Target, a bacterial Rieske domain-containing protein: MIERSEALRSKPVGKAAGESTVRIDLGTPSEVRARLPFCINFAGNTWRLCAVDDELVVHDAVCPHALGPLVDEPTEAEQPGQVECPWHGFRFDVRTGRSSDGRRLRLRTPPRLVEDTASGTLTLVMR

Starting minibinder: PPPVHLSPEQRDNIRMGLRVLKRSSNGISYRQWLATFLRRSLGEEREFSDEQVDAVLRELEAEMQ

Predicted starting complex, target first:
Amino acid sequence: MIERSEALRSKPVGKAAGESTVRIDLGTPSEVRARLPFCINFAGNTWRLCAVDDELVVHDAVCPHALGPLVDEPTEAEQPGQVECPWHGFRFDVRTGRSSDGRRLRLRTPPRLVEDTASGTLTLVMR
Amino acid sequence: PPPVHLSPEQRDNIRMGLRVLKRSSNGISYRQWLATFLRRSLGEEREFSDEQVDAVLRELEAEMQ
Repeated sequence: MIERSEALRSKPVGKAAGESTVRIDLGTPSEVRARLPFCINFAGNTWRLCAVDDELVVHDAVCPHALGPLVDEPTEAEQPGQVECPWHGFRFDVRTGRSSDGRRLRLRTPPRLVEDTASGTLTLVMR
Repeated sequence: PPPVHLSPEQRDNIRMGLRVLKRSSNGISYRQWLATFLRRSLGEEREFSDEQVDAVLRELEAEMQ
């Protein structure tokens, strides 16, 4: 999906409404997929990139319960796209950010993953 | 830069996170996670220098030996 905002091509420099929009270039889709899964610190948080059924997904890498790392995919899960915090066993769906274990927690809304058709690179964008 | 003050519970939580990350190298570094942990624990408006994050990491990693 291509975002229409030209401001997404450069780092915001001012502090007006548009100045809170930040971006980071991840590289080409091929380069990004070769690294998966990985984390990046961006916009004050740690985000994890992974693939679920060949779809690139970005999710919060930090559990909202007690801030443990969300980097383990449970081996017994029957649905793809799950992560589990090793501290208290909270599980989340990486696509929706919602708890997948009957609890009622949500991950932070991730930055958008957009492709710049002009350069052919993937970019994370946060408002 | 001033030292980062951490409660005993915050120190315990950091040590637990570091142990997990030592067992699992799933694309996140100790530094990445710890920097976010400090912001979300101590105030998201706060900034922690790389030196401050490194000092916490070194201190708590040494305690895990």

All structures here are modeled, and every verdict on binding is a prediction computed from the modeled interface, not a measurement.

## Mutant 1

Problem: The starting binder is the first template, the design against which a mutant is judged. What do F37L and S41N, both in helix 2, do to it?

Solution: They are predicted to diminish binding sharply. In the template, binder Phe37 rests against target Leu67, which binder Ser41 only grazes. The mutant cannot be placed reliably on the target, so its contacts are unknown and neither swap can be singled out.

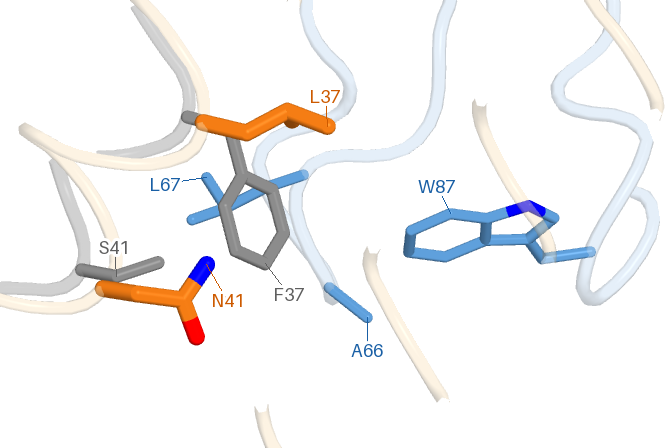
F37L and S41N, laid onto the template's pose near target Ala66, Leu67 and Trp87, with old side chains gray, new ones orange and target residues blue. In every panel, a dashed line is a polar contact in that particular model; the description keeps to bonds found in a majority of the models.

## Mutant 2

Problem: How does the binder fare with R40Y in helix 2?

Solution: It is predicted to bind far worse. Binder Arg40 forms a salt bridge with target Asp60, hydrogen-bonds to Asn45 and lies against Val62, Leu67 and the like-charged Arg108. The model finds no dependable placement for the mutant, but uncharged tyrosine cannot make a salt bridge, which may explain the loss.

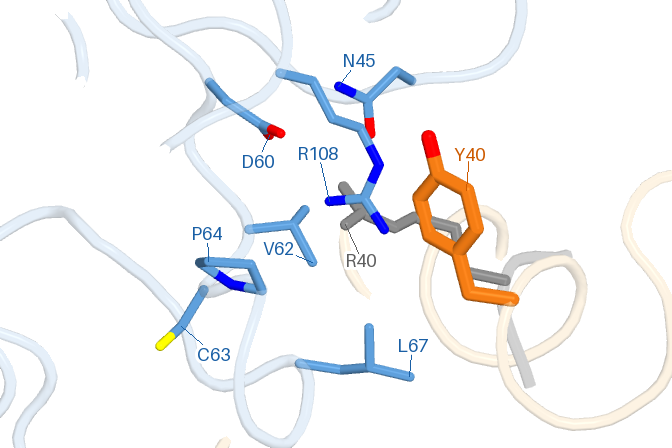
R40Y among target Asn45, Asp60, Val62, Leu67 and Arg108.

## Mutant 3

Problem: What follows from N13S in helix 1 together with Q32F in helix 2?

Solution: The result is a large predicted loss. Binder Ser13 scarcely reaches target Trp87, which Asn13 contacted. Binder Phe32 lies along target Cys39, Ile40 and Asn41, but lacks the amide with which Gln32 hydrogen-bonded to the Cys39 backbone. The binder moves, and its Gly27 loses a backbone bond to Cys39. Disruption along this target strand is a plausible cause, though neither swap is isolated.

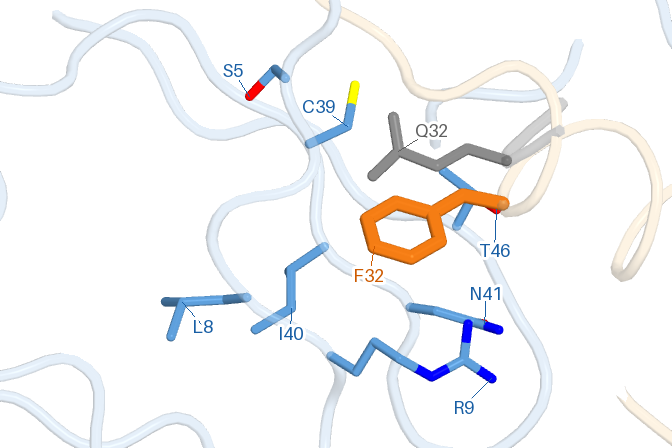
Q32F beside target Cys39, Ile40, Asn41 and Thr46.

## Mutant 4

Problem: What is the effect of N13Y alone?

Solution: Predicted binding is essentially unchanged, and the template stays. Binder Tyr13 keeps the contact with target Trp87 and also reaches Ala66. There seems to be room for a ring here, but little reward for it.

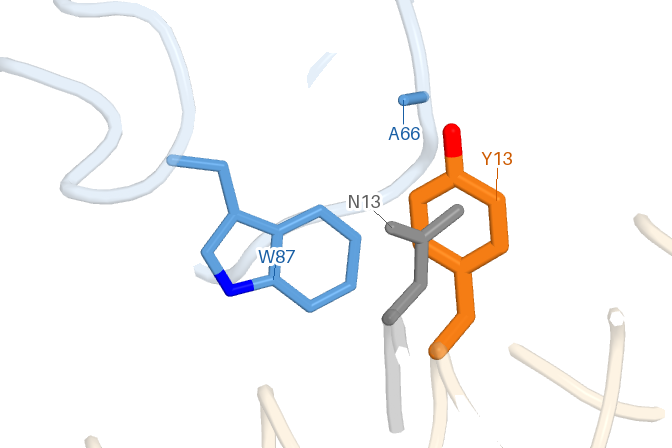
N13Y next to target Ala66 and Trp87.

## Mutant 5

Problem: What happens when M16K in helix 1 joins I28M in the loop between the helices?

Solution: The pair is predicted to boost binding and becomes the template. Binder Lys16 lies against target Trp87, as Met16 did, presumably through its hydrocarbon stem. Binder Ile28 touched target Cys39, Thr46 and Val71; Met28 gives up Thr46 but reaches Ala61 and Pro69. Binder Val20 also gains target Pro69, while binder Asn13 leaves Trp87. Flexible methionine may suit this largely nonpolar patch better than branched isoleucine, but the credit belongs to the pair.

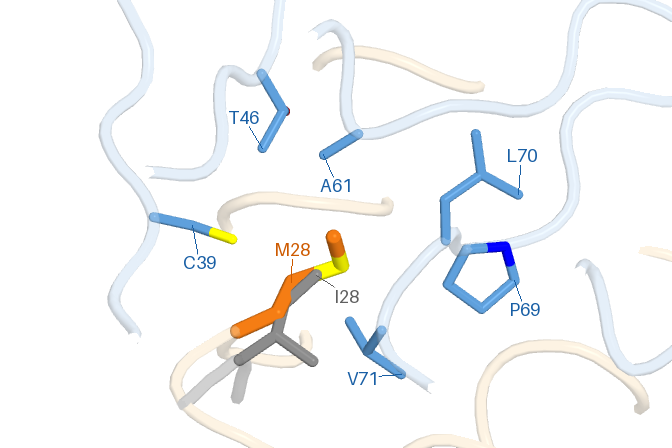
I28M among target Cys39, Thr46, Ala61, Pro69 and Val71.

## Mutant 6

Problem: How does the template respond to Q32H plus F48M, in the loop after helix 2?

Solution: The mutant is less likely to bind, by the model. Binder His32 stays with target Asn41 but loses glutamine's links to Cys39 and Thr46, and binder Thr36 parts from target Val62. Neither Phe48 nor Met48 of the binder holds a lasting target contact. Position 32 is the likelier culprit, although an effect on the binder's own fold is possible.

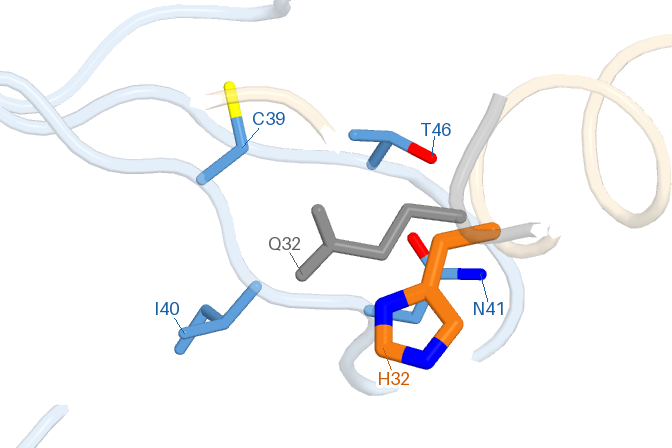
Q32H near target Cys39, Asn41 and Thr46.

## Mutant 7

Problem: What does F37L do by itself?

Solution: It is predicted to diminish binding greatly. Binder Phe37 sat firmly against target Leu67, whereas Leu37 only brushes Leu67 and Val62. The binder repositions, its Gly27 loses the bond to target Cys39, and its Met28 leaves Ala61 and Pro69. Leucine is hydrophobic too, so the ring's size and shape probably matter. This swap could account for mutant 1 as well.

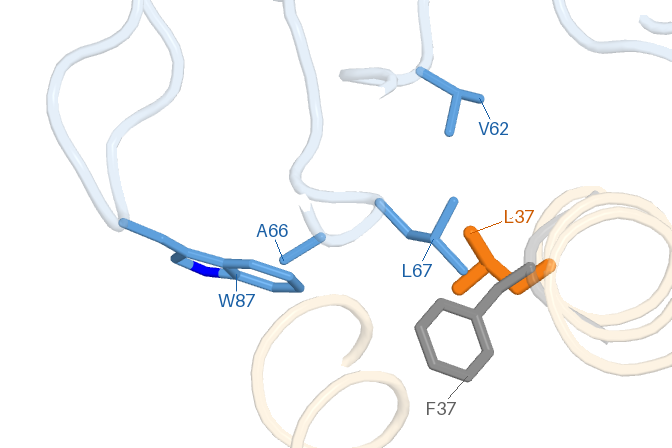
F37L facing target Val62, Ala66, Leu67 and Trp87.

## Mutant 8

Problem: Helix 1 receives K16Q and L21S. What is the outcome?

Solution: A steep predicted loss follows. Binder Gln16 does not keep lysine's contact with target Trp87. Binder Ser21 hydrogen-bonds to target Asp72, where Leu21 had leaned on Pro69. The binder settles differently, and its Gly27 and Met28 lose their links to target Cys39. The new polar bond apparently cannot repay the lost packing, though the blame cannot be divided between the swaps.

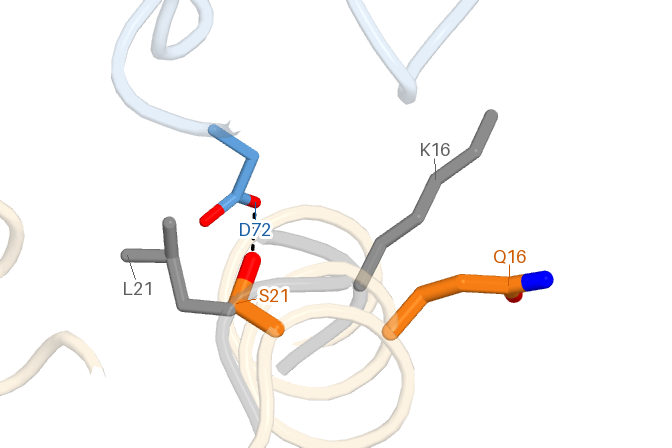
L21S and K16Q with target Asp72, the old binder laid onto the new pose.

## Mutant 9

Problem: What comes of V20A in helix 1 with S25V in the loop that follows?

Solution: Predicted binding stays about level, and neither swap is kept. Binder Ala20 retains target Pro86 but drops valine's contact with Pro69. Binder Ser25 skimmed target Val71, while Val25 makes no persistent contact. Both swaps could be neutral, or their effects could cancel.

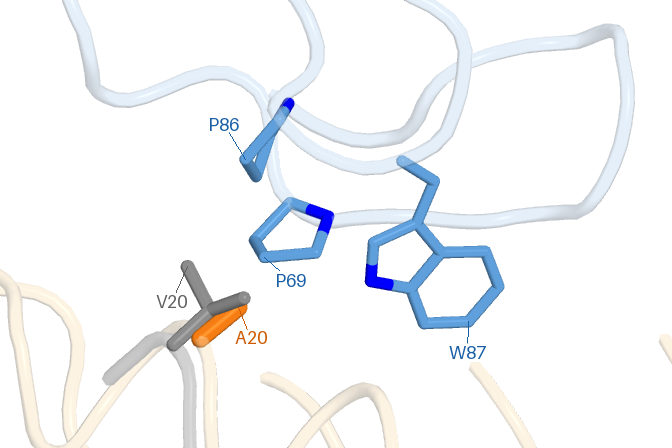
V20A near target Pro69, Pro86 and Trp87.

## Mutant 10

Problem: How does L21H alone affect the template?

Solution: The mutant is predicted to bind much worse. Binder His21 fails to replace Leu21 against target Pro69. Other binder residues let go too: Lys16 of target Trp87, Val20 of Pro69 and Thr36 of Val62. Leucine against the nonpolar proline ring probably helps seat helix 1, a job that polar histidine, like serine earlier, seems ill suited to.

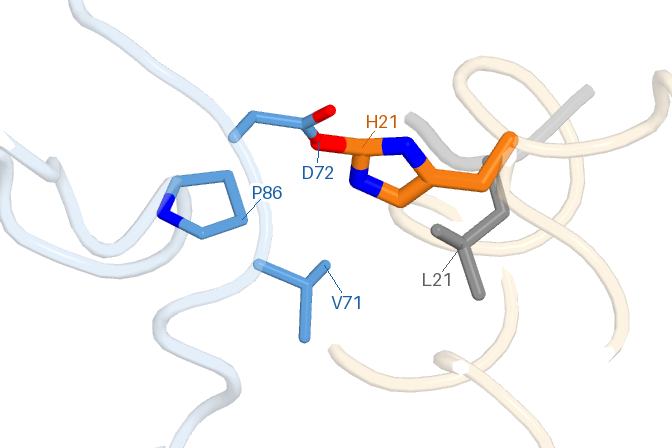
L21H near target Val71, Asp72 and Pro86, the old binder laid onto the new pose.

## Mutant 11

Problem: What is expected when S25F accompanies Q32H?

Solution: This mutant is far less likely to bind, by the model. Binder Phe25 finds no stable partner, losing serine's light touch on target Val71. Binder His32 remains against target Asn41 and keeps a backbone bond to Thr46, but again lacks the bond to Cys39. That recurring gap casts suspicion on Q32H, although S25F may contribute.

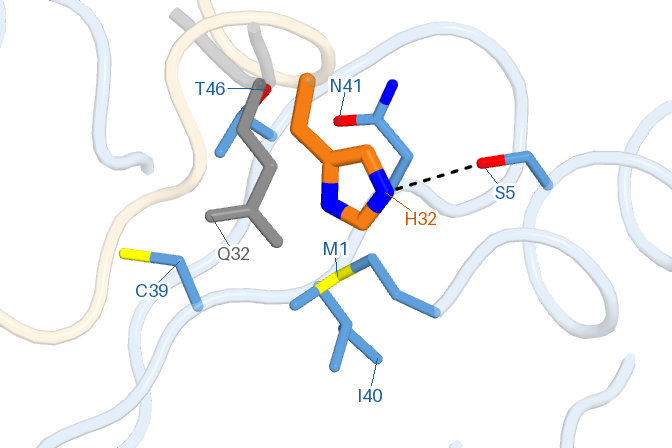
Q32H alongside target Cys39, Ile40, Asn41 and Thr46.

## Mutant 12

Problem: What does V20A do on its own?

Solution: It brings a predicted gain, and this mutant becomes the template. Binder Ala20 only skims target Pro69, Val71 and Pro86, where Val20 pressed on the prolines. Nearby, binder Ser24 gains a hydrogen bond to the backbone of target Val71, and the backbone of binder Asn26 bonds to target Arg48. Binder Asn13 returns to target Trp87, while binder Met28 leaves Val71. The smaller side chain may let the loop settle more favorably. In mutant 9, S25V evidently offset this benefit.

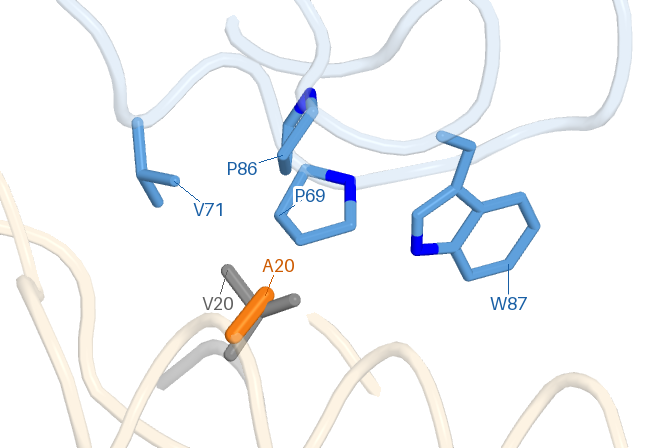
V20A facing target Pro69, Val71, Pro86 and Trp87.

## Mutant 13

Problem: How does the loop swap S25G play out?

Solution: It is predicted to diminish binding. Binder Gly25 gives up only serine's faint contact with target Val71, but its neighbors rearrange. Binder Ser24 loses its bond to Val71, and binder Asn26 trades bonds with target Arg48 for bonds with Val71 and Asp72. Since valine also seemed unfavorable here, serine may support a loop shape that neither flexible glycine nor branched valine maintains.

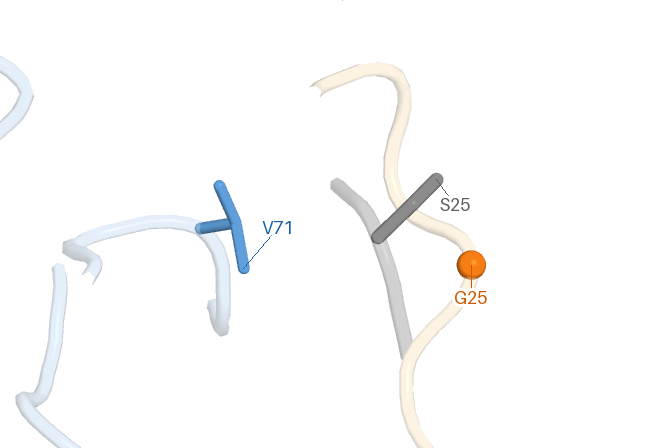
S25G beside target Val71.

## Mutant 14

Problem: What results from H5E, near the binder's N-terminus, combined with N13M?

Solution: The model predicts no appreciable change, so the template stands. Binder position 5 has no regular target contact as histidine or glutamate, and binder Met13 rests on target Trp87 as Asn13 did. Together with N13Y, this suggests that position 13 is tolerant.

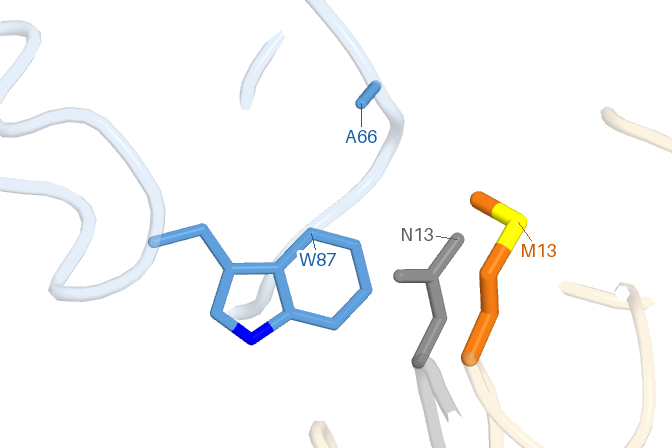
N13M near target Ala66 and Trp87.

## Mutant 15

Problem: What happens with Q32H as the only swap?

Solution: The binder suffers a large predicted loss. Its His32 still touches target Asn41 and bonds to Thr46 through its backbone, but glutamine's bonds to Cys39 and Asn41 are gone. Binder Gly27 also unpairs from Cys39, and binder Asn26 loses its backbone bond and packing with target Arg48. Histidine can form hydrogen bonds, so glutamine's particular reach and geometry are probably what count.

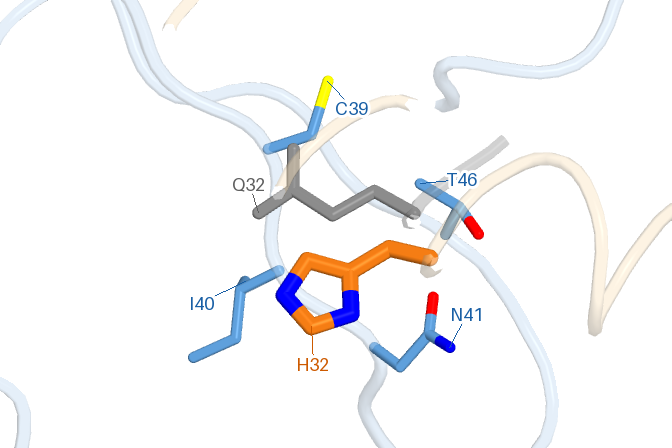
Q32H at target Cys39, Asn41 and Thr46.

## Mutant 16

Problem: How do N13D and R40Y fare together?

Solution: They are predicted to diminish binding severely. Binder Asp13 keeps asparagine's contact with target Trp87. Binder Tyr40 touches target Leu67 and hydrogen-bonds to Arg108, but forfeits arginine's links to Asp60, Asn45 and Val62. The binder's loop also loses bonds to target Val71 and Arg48. Given mutant 2, R40Y is the likely cause: removing the like-charge pairing with Arg108 does not appear to make up for the salt bridge.

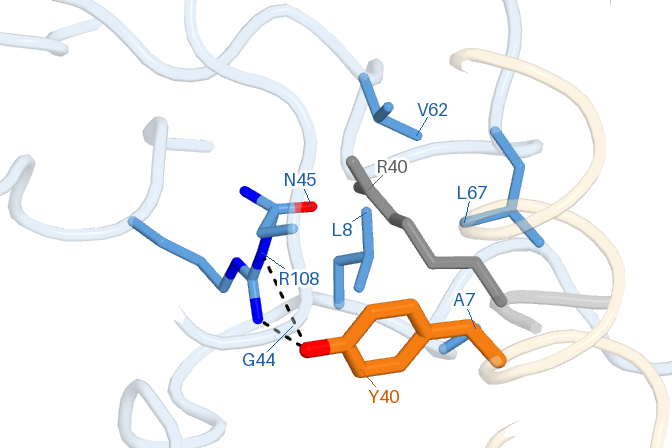
R40Y among target Asn45, Val62, Leu67 and Arg108.

## Mutant 17

Problem: What is the effect of A20Y in helix 1 with M28F in the loop?

Solution: The mutant is predicted to bind worse. Binder Tyr20 lies against target Pro69 and Pro86, which alanine only skimmed, and hydrogen-bonds to Asp72. Binder Phe28 keeps methionine's partners and adds target Val71. Yet binder Ser24 and Asn26 lose their bonds to target Val71 and Arg48. The added bulk may displace the loop, though either ring could be responsible.

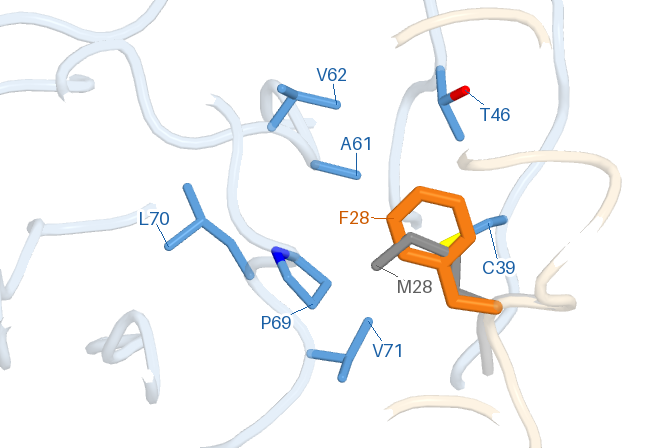
M28F among target Cys39, Thr46, Ala61, Pro69 and Val71.

## Mutant 18

Problem: What do G27M in the loop and Q32T in helix 2 do?

Solution: They make the binder much less likely to bind, by the model. Binder Met27 touches target Phe38 but lacks glycine's backbone bond to Cys39. Binder Thr32, shorter than glutamine, engages target Thr46 and abandons Cys39 and Asn41. Binder Ser24 and Asn26 also lose bonds to target Val71 and Arg48. Each swap sits where a link to the Cys39 backbone disappears, so both may contribute.

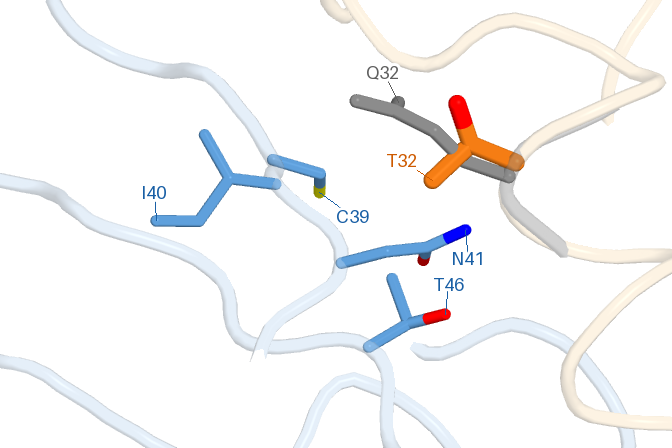
Q32T near target Cys39, Asn41 and Thr46.

## The best design

Mutant 12 is the best overall. It carries M16K, I28M and V20A and is predicted, with a confidently modeled interface, to bind far better than the starting binder.

Final sequence: PPPVHLSPEQRDNIRKGLRALKRSSNGMSYRQWLATFLRRSLGEEREFSDEQVDAVLRELEAEMQ

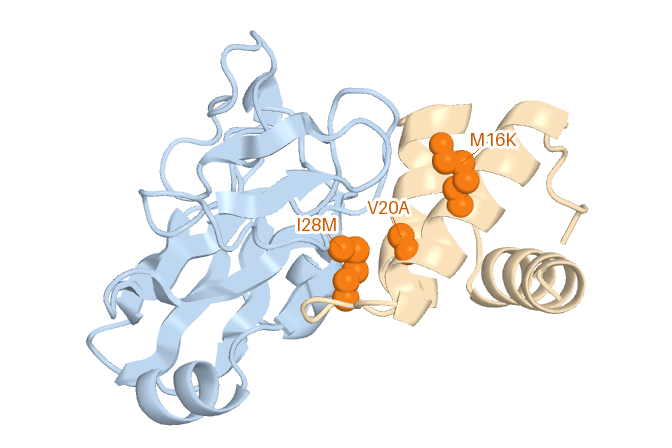
The final complex, with the target pale blue, the binder pale orange and side chains that differ from the start as orange spheres.

## What this target wants

The predictions favor a binder fastened to the target's Cys39 strand by backbone bonds from binder Gly27 and the amide of binder Gln32. Every mutant replacing that glutamine is predicted to bind worse. Helix 2 also needs the ring of Phe37 against target Leu67 and the positive charge of Arg40 at target Asp60. Binder Trp33, Thr36 and Glu44 contact target Trp87, Thr46 and Arg108 respectively, but no swap tests them.

Near target Pro69, the model favors hydrophobic leucine at binder position 21 and small alanine at 20. Methionine at 28 and lysine at 16 are favored as a pair. Serine at 25 seems to help binder Ser24 and Asn26 hold target Val71 and Arg48, while binder positions 5 and 13 appear permissive.

The predictions argue against polar residues at binder position 21, glycine or valine at 25, rings at 20 and 28 together, a smaller side chain at 37 and loss of the charge at 40. New contacts seem to offer little when they come at the expense of the existing hydrogen bonds and salt bridge.